# Minibinder designs against a putative pterin-4-alpha-carbinolamine dehydratase from Aeromicrobium

Target sequence: MGTRDGWDVSDEALTKTYEFDDFRAAIDFMSRASERIDELDHHPEWTNVYNRVEVRLQSHDVGRVTERDERLAEVLDACASGRTVEPELDTFGHDPADVRRWGVENGLLDDESAPLDQETFTAYHEAALGPR

Starting binder: LRRPHPSYAEAMEMVVEIAFLLIEQYGIKEEDLIITFRWDREGPRMEVNGKEFDLEDMRRLLEELRRRAQ

A model of the two together, with the target as the first chain:
Amino acid sequence: MGTRDGWDVSDEALTKTYEFDDFRAAIDFMSRASERIDELDHHPEWTNVYNRVEVRLQSHDVGRVTERDERLAEVLDACASGRTVEPELDTFGHDPADVRRWGVENGLLDDESAPLDQETFTAYHEAALGPR
Amino acid sequence: LRRPHPSYAEAMEMVVEIAFLLIEQYGIKEEDLIITFRWDREGPRMEVNGKEFDLEDMRRLLEELRRRAQ
């Protein structure tokens, strides 16, 4: 049993738990995703517990994981990704523009269009604290 | 032609409103509310703290909660 991009993968299902700041954020995620679920015509089973959304994907007609489940997993990750990456990063108070430029110069980011991540902010912060 | 079910997004809006009204009307803490939502061949199914609601149950519950909020 392996994982794929934070999903637990088994013969029966893909499962993942998203964690948000609070109840409202979790509900907002589910609402935004529901429009994409209508577009895909493929539905998750999910459970909200306060700030968490526990997701289980399976193709009911065959009782196992299919390509449609994998596509839905990608869509759900996309719906969640901006909030998880941007709002939850510890910036240490640094300007993202400075961090991005430094990250490219130091080989942590491929180019200026690459998304920022916690590793880059942390590395920048440690460099800023350093002896020099 | 008749639509037997709402869209997924429309049903999710019902689930969300029910959740907020349950918190407001019955004083259920957000952290004590456990909501499962799924969709099968017969349409949407909501489970709230172990109690299952089909579409008609959801509509009836929502109408009751709205009325009590007035």

All structures and effects described here came from computation, and none was measured in an experiment.

## Y8S and F20Y

Swapping Y8S and F20Y into the starting binder was predicted to stabilize the complex. In the binder's first helix, Y8 had spread across target S34, I37, H43, P44 and W46, hydrogen bonding to W46. Serine kept only the I37 contact and a backbone hydrogen bond to target D38, while binder M12 now reached W46. Further along the helix, Y20 stayed against target F23 but lost the contact F20 had made with target R24.

The smaller serine may have let the helix settle better, although the swaps were not separated. This design became the template, the best so far and the basis for further swaps.

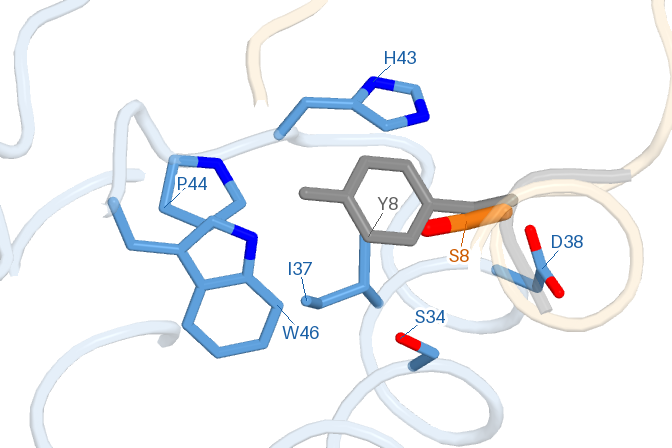
Y8S beside target S34, I37, D38, H43, P44 and W46, with the old side chain gray, the new one orange and target residues blue. Here and below, any dashes link polar atoms that lie close in one sampled model; the text goes by what most predictions agree on, which may be fewer bonds.

## E30Y and R38M

E30Y with R38M left predicted stability about the same, so the template stood. In the binder's loop, tyrosine lay against target F23 and Y50 as glutamate had. On the binder's strand, methionine took over arginine's contact with target E45, suggesting that a positive charge was not essential there.

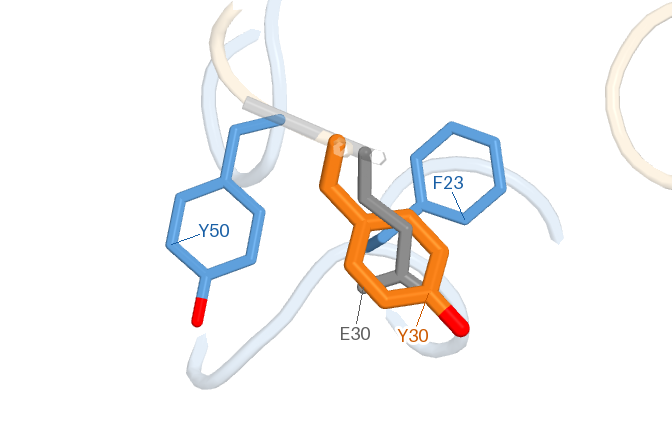
E30Y with target F23 and Y50.

## I23F and E31L

The pair I23F and E31L was predicted to destabilize the complex greatly and was dropped. The new phenylalanine in the binder's helix still met the target's own F23, but L31 no longer held target Y50. Binder E30 also lost Y50, and binder S8 lost target I37. Either crowding by the added ring or loosening of the loop could have been responsible.

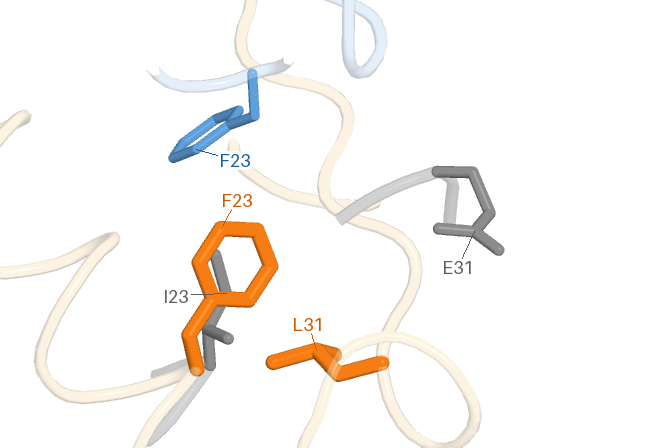
I23F and E31L with target F23, the old binder superimposed on the new pose.

## M12F and E30K

Combining M12F with E30K had little predicted effect on stability, and neither was kept. Binder M12 had lain against M30 and S34 of the target's helix and W46 of its strand. Phenylalanine sat further along that helix, on I27, M30 and S31. Binder K30 preserved the contacts with target F23 and Y50 despite the charge reversal, implying that this position was permissive.

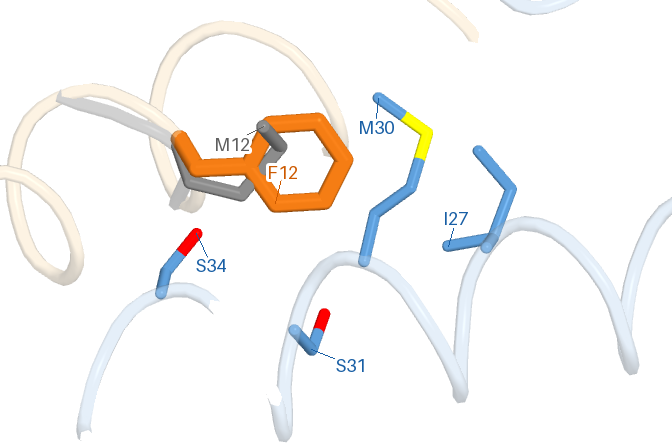
M12F with target I27, M30, S31 and S34.

## A19P and R38N

A large destabilization was predicted for A19P with R38N, and the template was unchanged. Binder N38 remained against target E45, and P19 only grazed target F23 and I27. Earlier in the helix, binder S8, A9 and M12 lost target I37, S34 and M30, respectively, although S8 gained a hydrogen bond to target D38. Proline cannot donate the backbone hydrogen bond a helix needs, which made it the likelier cause.

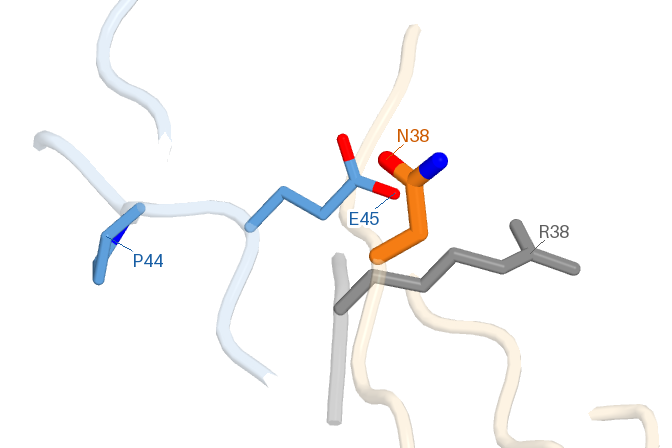
R38N with target P44 and E45.

## E30I and I34L

E30I and I34L together were predicted to destabilize the complex and were set aside. Binder I30 retained target F23 and Y50, but neighboring E31 lost Y50. Just before the binder's strand, L34 touched target T47 as well as isoleucine's partner, V49. Since position 30 had tolerated very different residues, the altered branching at 34 was a reasonable suspect, though the contacts did not settle it.

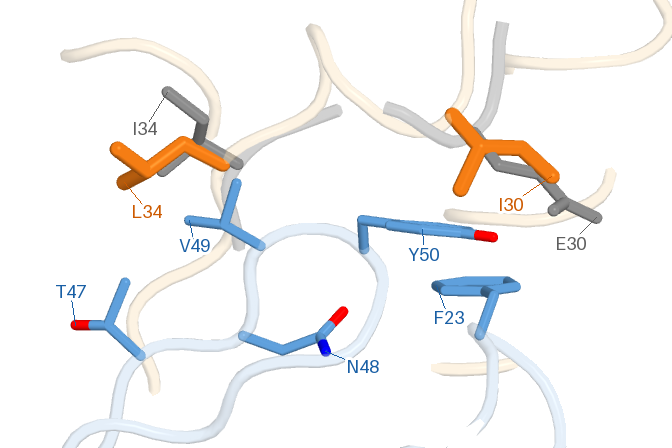
E30I and I34L with target F23, T47, N48, V49 and Y50.

## L1S and A19Q

The design carrying L1S and A19Q was predicted to stabilize the complex and became the template. Neither residue at the binder's N terminus made a lasting target contact. In the helix, A19 had only brushed target F23, whereas glutamine rested against the ring and hydrogen bonded to target N48.

A long side chain with an amide tip suits an aromatic surface next to a polar partner, so A19Q probably supplied the gain. It came despite binder E31 and T36 losing their packing against target Y50 and T47.

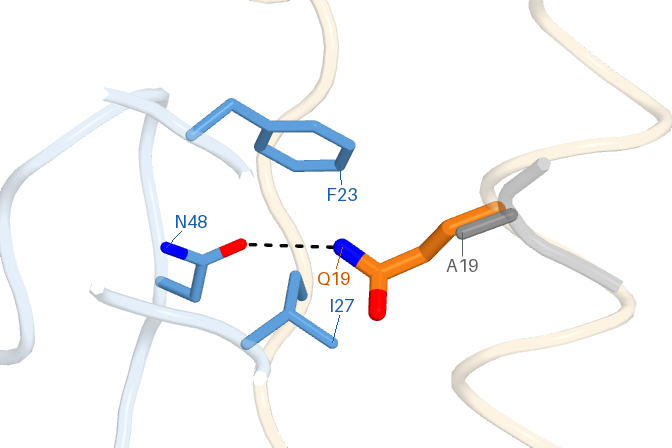
A19Q with target F23, I27 and N48.

## M12H and Q19T

M12H with Q19T was predicted to destabilize the complex, so both were discarded. Binder H12 kept target M30 and hydrogen bonded to the side chain and backbone of target S31, but gave up S34 and W46. Binder T19 still touched target F23 without bonding to N48, presumably because it was too short. The new bonds, and restored packing by binder E31 and T36, apparently did not compensate.

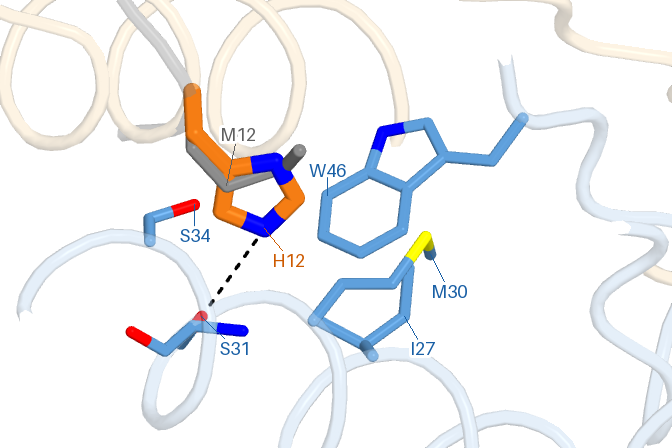
M12H with target I27, M30, S31, S34 and W46.

## M12F and W39N

Paired with W39N, M12F was predicted to destabilize the complex severely, and the template stayed. Binder F12 met target M30 and S31 rather than S34 and W46, and binder S8 lost target I37. On the strand, W39 had lain against target H43, which asparagine scarcely reached. M12F had been tolerated in an earlier design, pointing to the loss of tryptophan's broad ring as the probable cost.

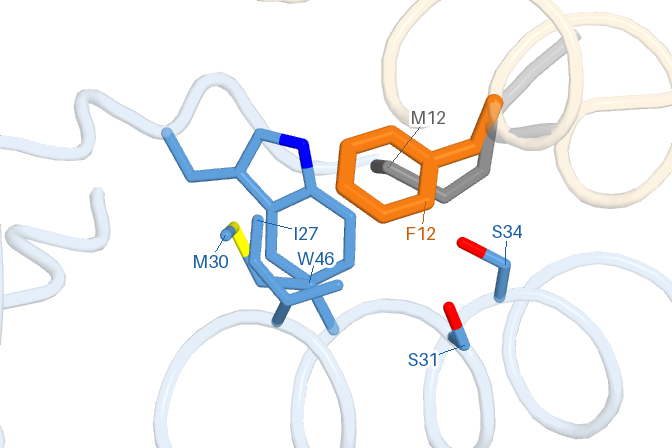
M12F with target I27, M30, S31, S34 and W46.

## S8P and M12F

S8P with M12F also gave a strong predicted destabilization and was not retained. Binder F12 contacted target M30, S31 and W46, while P8 touched target I37, D38 and H43. The backbone hydrogen bond from position 8 to D38 disappeared, however. Proline has no amide hydrogen to offer an aspartate, a plausible reason for the decline.

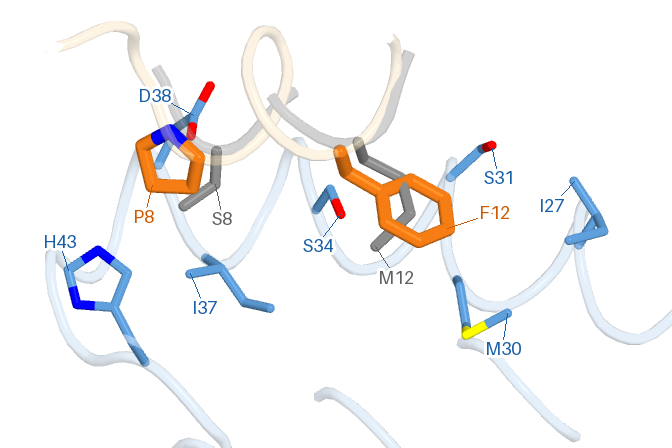
S8P and M12F with target I27, M30, S31, S34, I37, D38 and H43.

## S8L and A9F

Introducing S8L and A9F was predicted to destabilize the complex markedly, and the pair was abandoned. Binder L8 lay against target S34 and I37, and F9 against S34 and E35, but both lost their backbone hydrogen bonds to target D38. The binder moved, with M12 leaving target W46 and Y20 leaving target F23. Tyrosine at 8 had been compatible with the D38 bonds, so bulk at 9 may have been what pushed the helix away.

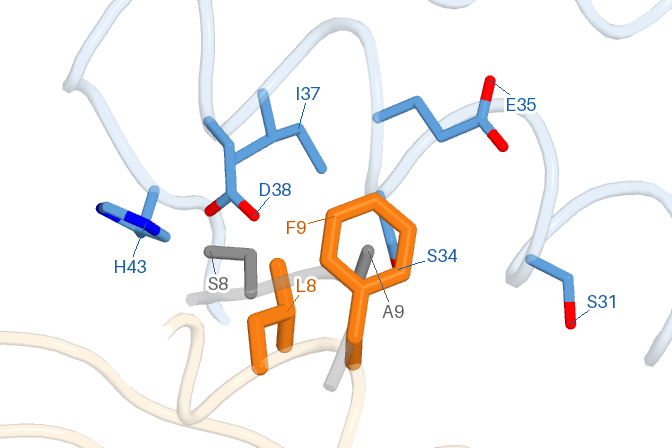
S8L and A9F with target S31, S34, E35, I37, D38 and H43.

## S7R and Y20F

S7R and Y20F were predicted to leave stability essentially unchanged and were not adopted. Just ahead of the binder's helix, arginine reached target D38, which S7 had only skimmed. Binder F20 kept target F23 but lacked the hydrogen bond that Y20 made to target R24 in this template. Either both changes mattered little or they offset each other.

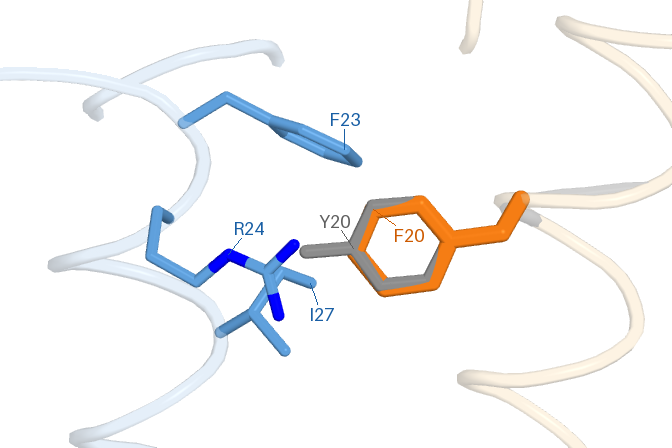
Y20F with target F23, R24 and I27, the old binder overlaid on the new pose.

## M12Y and L33V

With M12Y and L33V, the complex was predicted to be far less stable, and the template held. Binder Y12 touched target M30, S31, S34 and W46 and hydrogen bonded to W46, while loop residue 33 remained marginal to the interface. Yet the binder shifted: S8 lost target I37, and A9 lost both target S34 and its backbone bond to D38. The tyrosine may have gained its contacts at the expense of the helix's seating.

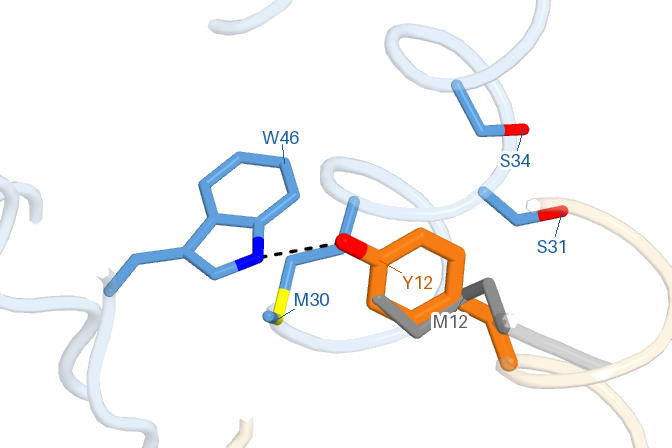
M12Y with target M30, S31, S34 and W46.

## E30A and E31Q

No appreciable change in stability was predicted for E30A with E31Q, so neither was carried forward. Even alanine at binder position 30 contacted target F23 and Y50, and binder Q31 lay closer against Y50 than glutamate had. Neither of these loop charges seemed necessary.

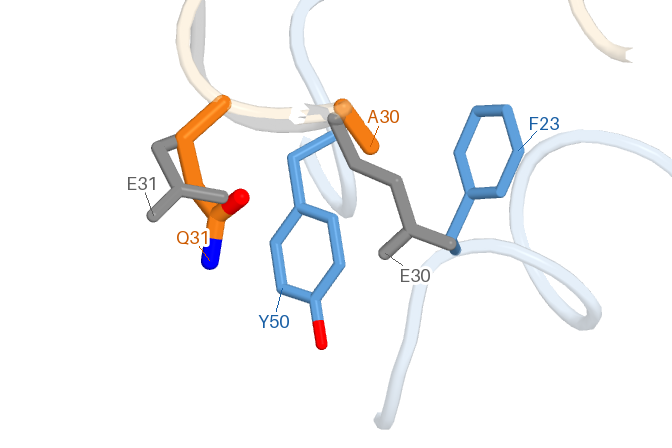
E30A and E31Q with target F23 and Y50.

## V16D and E31H

V16D plus E31H was predicted to destabilize the complex and was dropped. Binder H31 contacted target Y50, and D16 took valine's place against target I27. Binder M12 slid from target W46 toward I27 and S31, Q19 lost its bond to target N48, and Y20 left target F23. A carboxylate is costly to bury against isoleucine, and probably disturbed the middle of the helix.

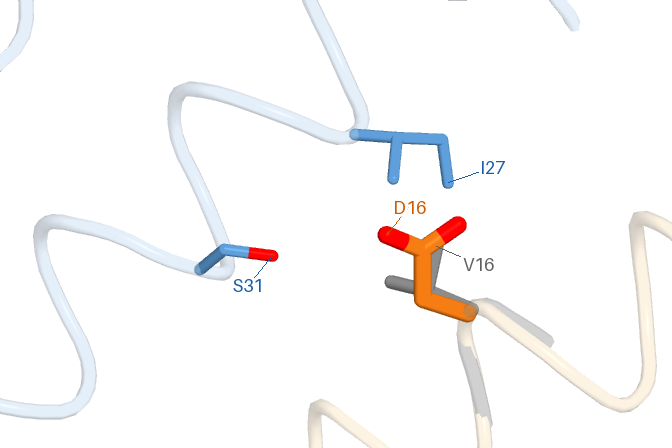
V16D with target I27 and S31.

## M12A and T36R

The swaps M12A and T36R were predicted to destabilize the complex sharply, leaving the template in place. Binder A12 touched only target S31, forfeiting M30, S34 and W46. Binder R36 lay against target T47 without threonine's hydrogen bond. The binder repositioned, and S8 and A9 lost target I37 and S34, along with A9's bond to D38. An unfilled space under the helix and a weakened strand could each have contributed.

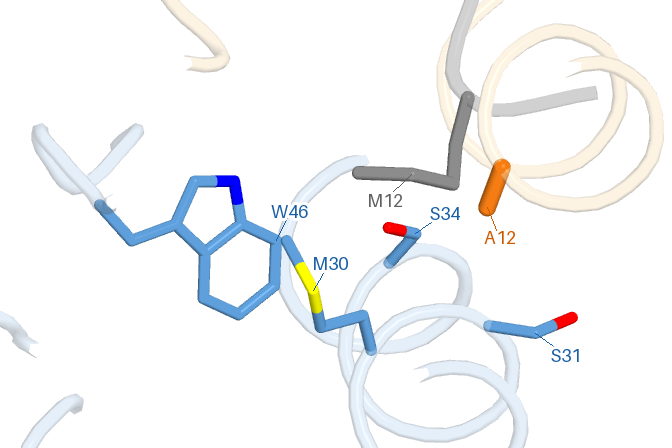
M12A with target M30, S31, S34 and W46.

## M12Q and I35V

M12Q with I35V was predicted to stabilize the complex, making this the new template. Binder Q12 kept target M30 and S34 and exchanged W46 for S31. Binder V35 preserved the backbone pairing with target N48, while binder A9 and F37 lost their packing against target S34 and W46.

Glutamine has roughly methionine's reach, with a polar tip that may suit the flanking serines, and valine favors strands. The contacts alone did not explain the gain or assign it to either swap.

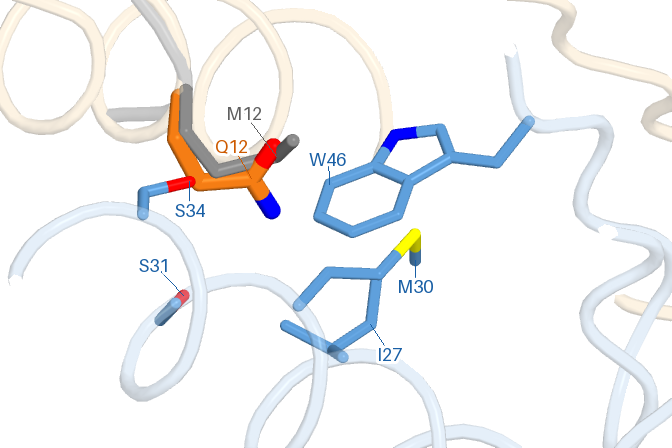
M12Q with target I27, M30, S31, S34 and W46.

## S7E and I23L

S7E together with I23L was predicted to destabilize the complex, and neither was kept. Binder L23 contacted target F23 as isoleucine had. Binder E7, however, brought a negative charge close to target D38. Serine and arginine had both been tolerated there, so repulsion was the simplest explanation.

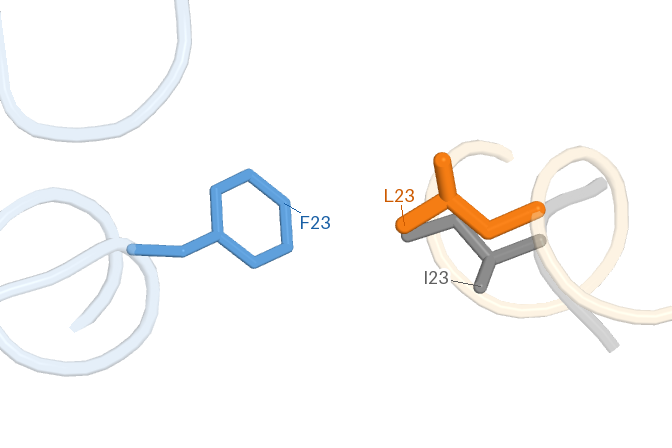
I23L with target F23.

## The final design

The best design was the one that introduced M12Q and I35V, on top of L1S, Y8S, A19Q and F20Y. Its interface was modelled with confidence, and the complex was predicted to be far more stable than the starting one.

Final binder: SRRPHPSSAEAQEMVVEIQYLLIEQYGIKEEDLIVTFRWDREGPRMEVNGKEFDLEDMRRLLEELRRRAQ

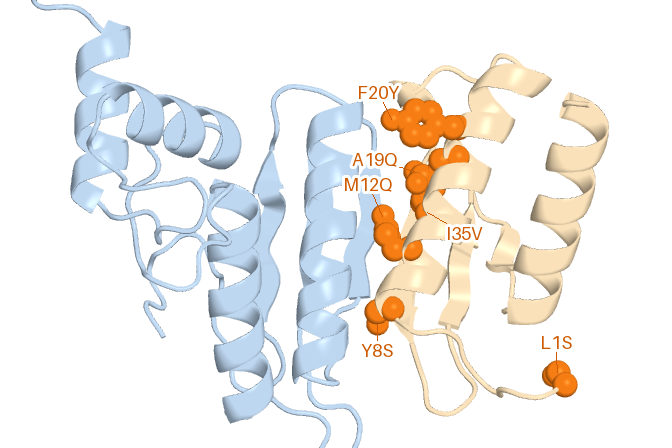
The whole final complex, with the target pale blue, the binder pale orange and side chains that differ from the start as orange spheres.

## What the predictions favored

The predictions favored a binder that laid a helix along the target's helix and paired a strand with its strand. At the start of the binder's helix, small S8 and A9 made backbone hydrogen bonds to target D38, and S8 also bonded to target H43. Position 12 did best with flexible, medium-length glutamine against target M30, S31 and S34. Nonpolar V16 covered target I27, while Q19, an aromatic residue at 20 and I23 surrounded target F23, with Q19 also bonding to target N48.

On the binder's strand, V35 and F37 paired through their backbones with target N48 and W46. The favored neighbors were I34 against target V49, T36 bonding to target T47, and W39 against target H43. Binder positions 30 and 38 appeared more forgiving.

Because swaps came in pairs, the cautions remained inferences. The predictions argued against proline at binder position 8 or 19, bulk at 9, alanine or tyrosine at 12, phenylalanine at 23 and a small residue at 39. They also disfavored negative charge facing target I27 or D38, and extra contacts gained at the cost of the backbone bonds to D38.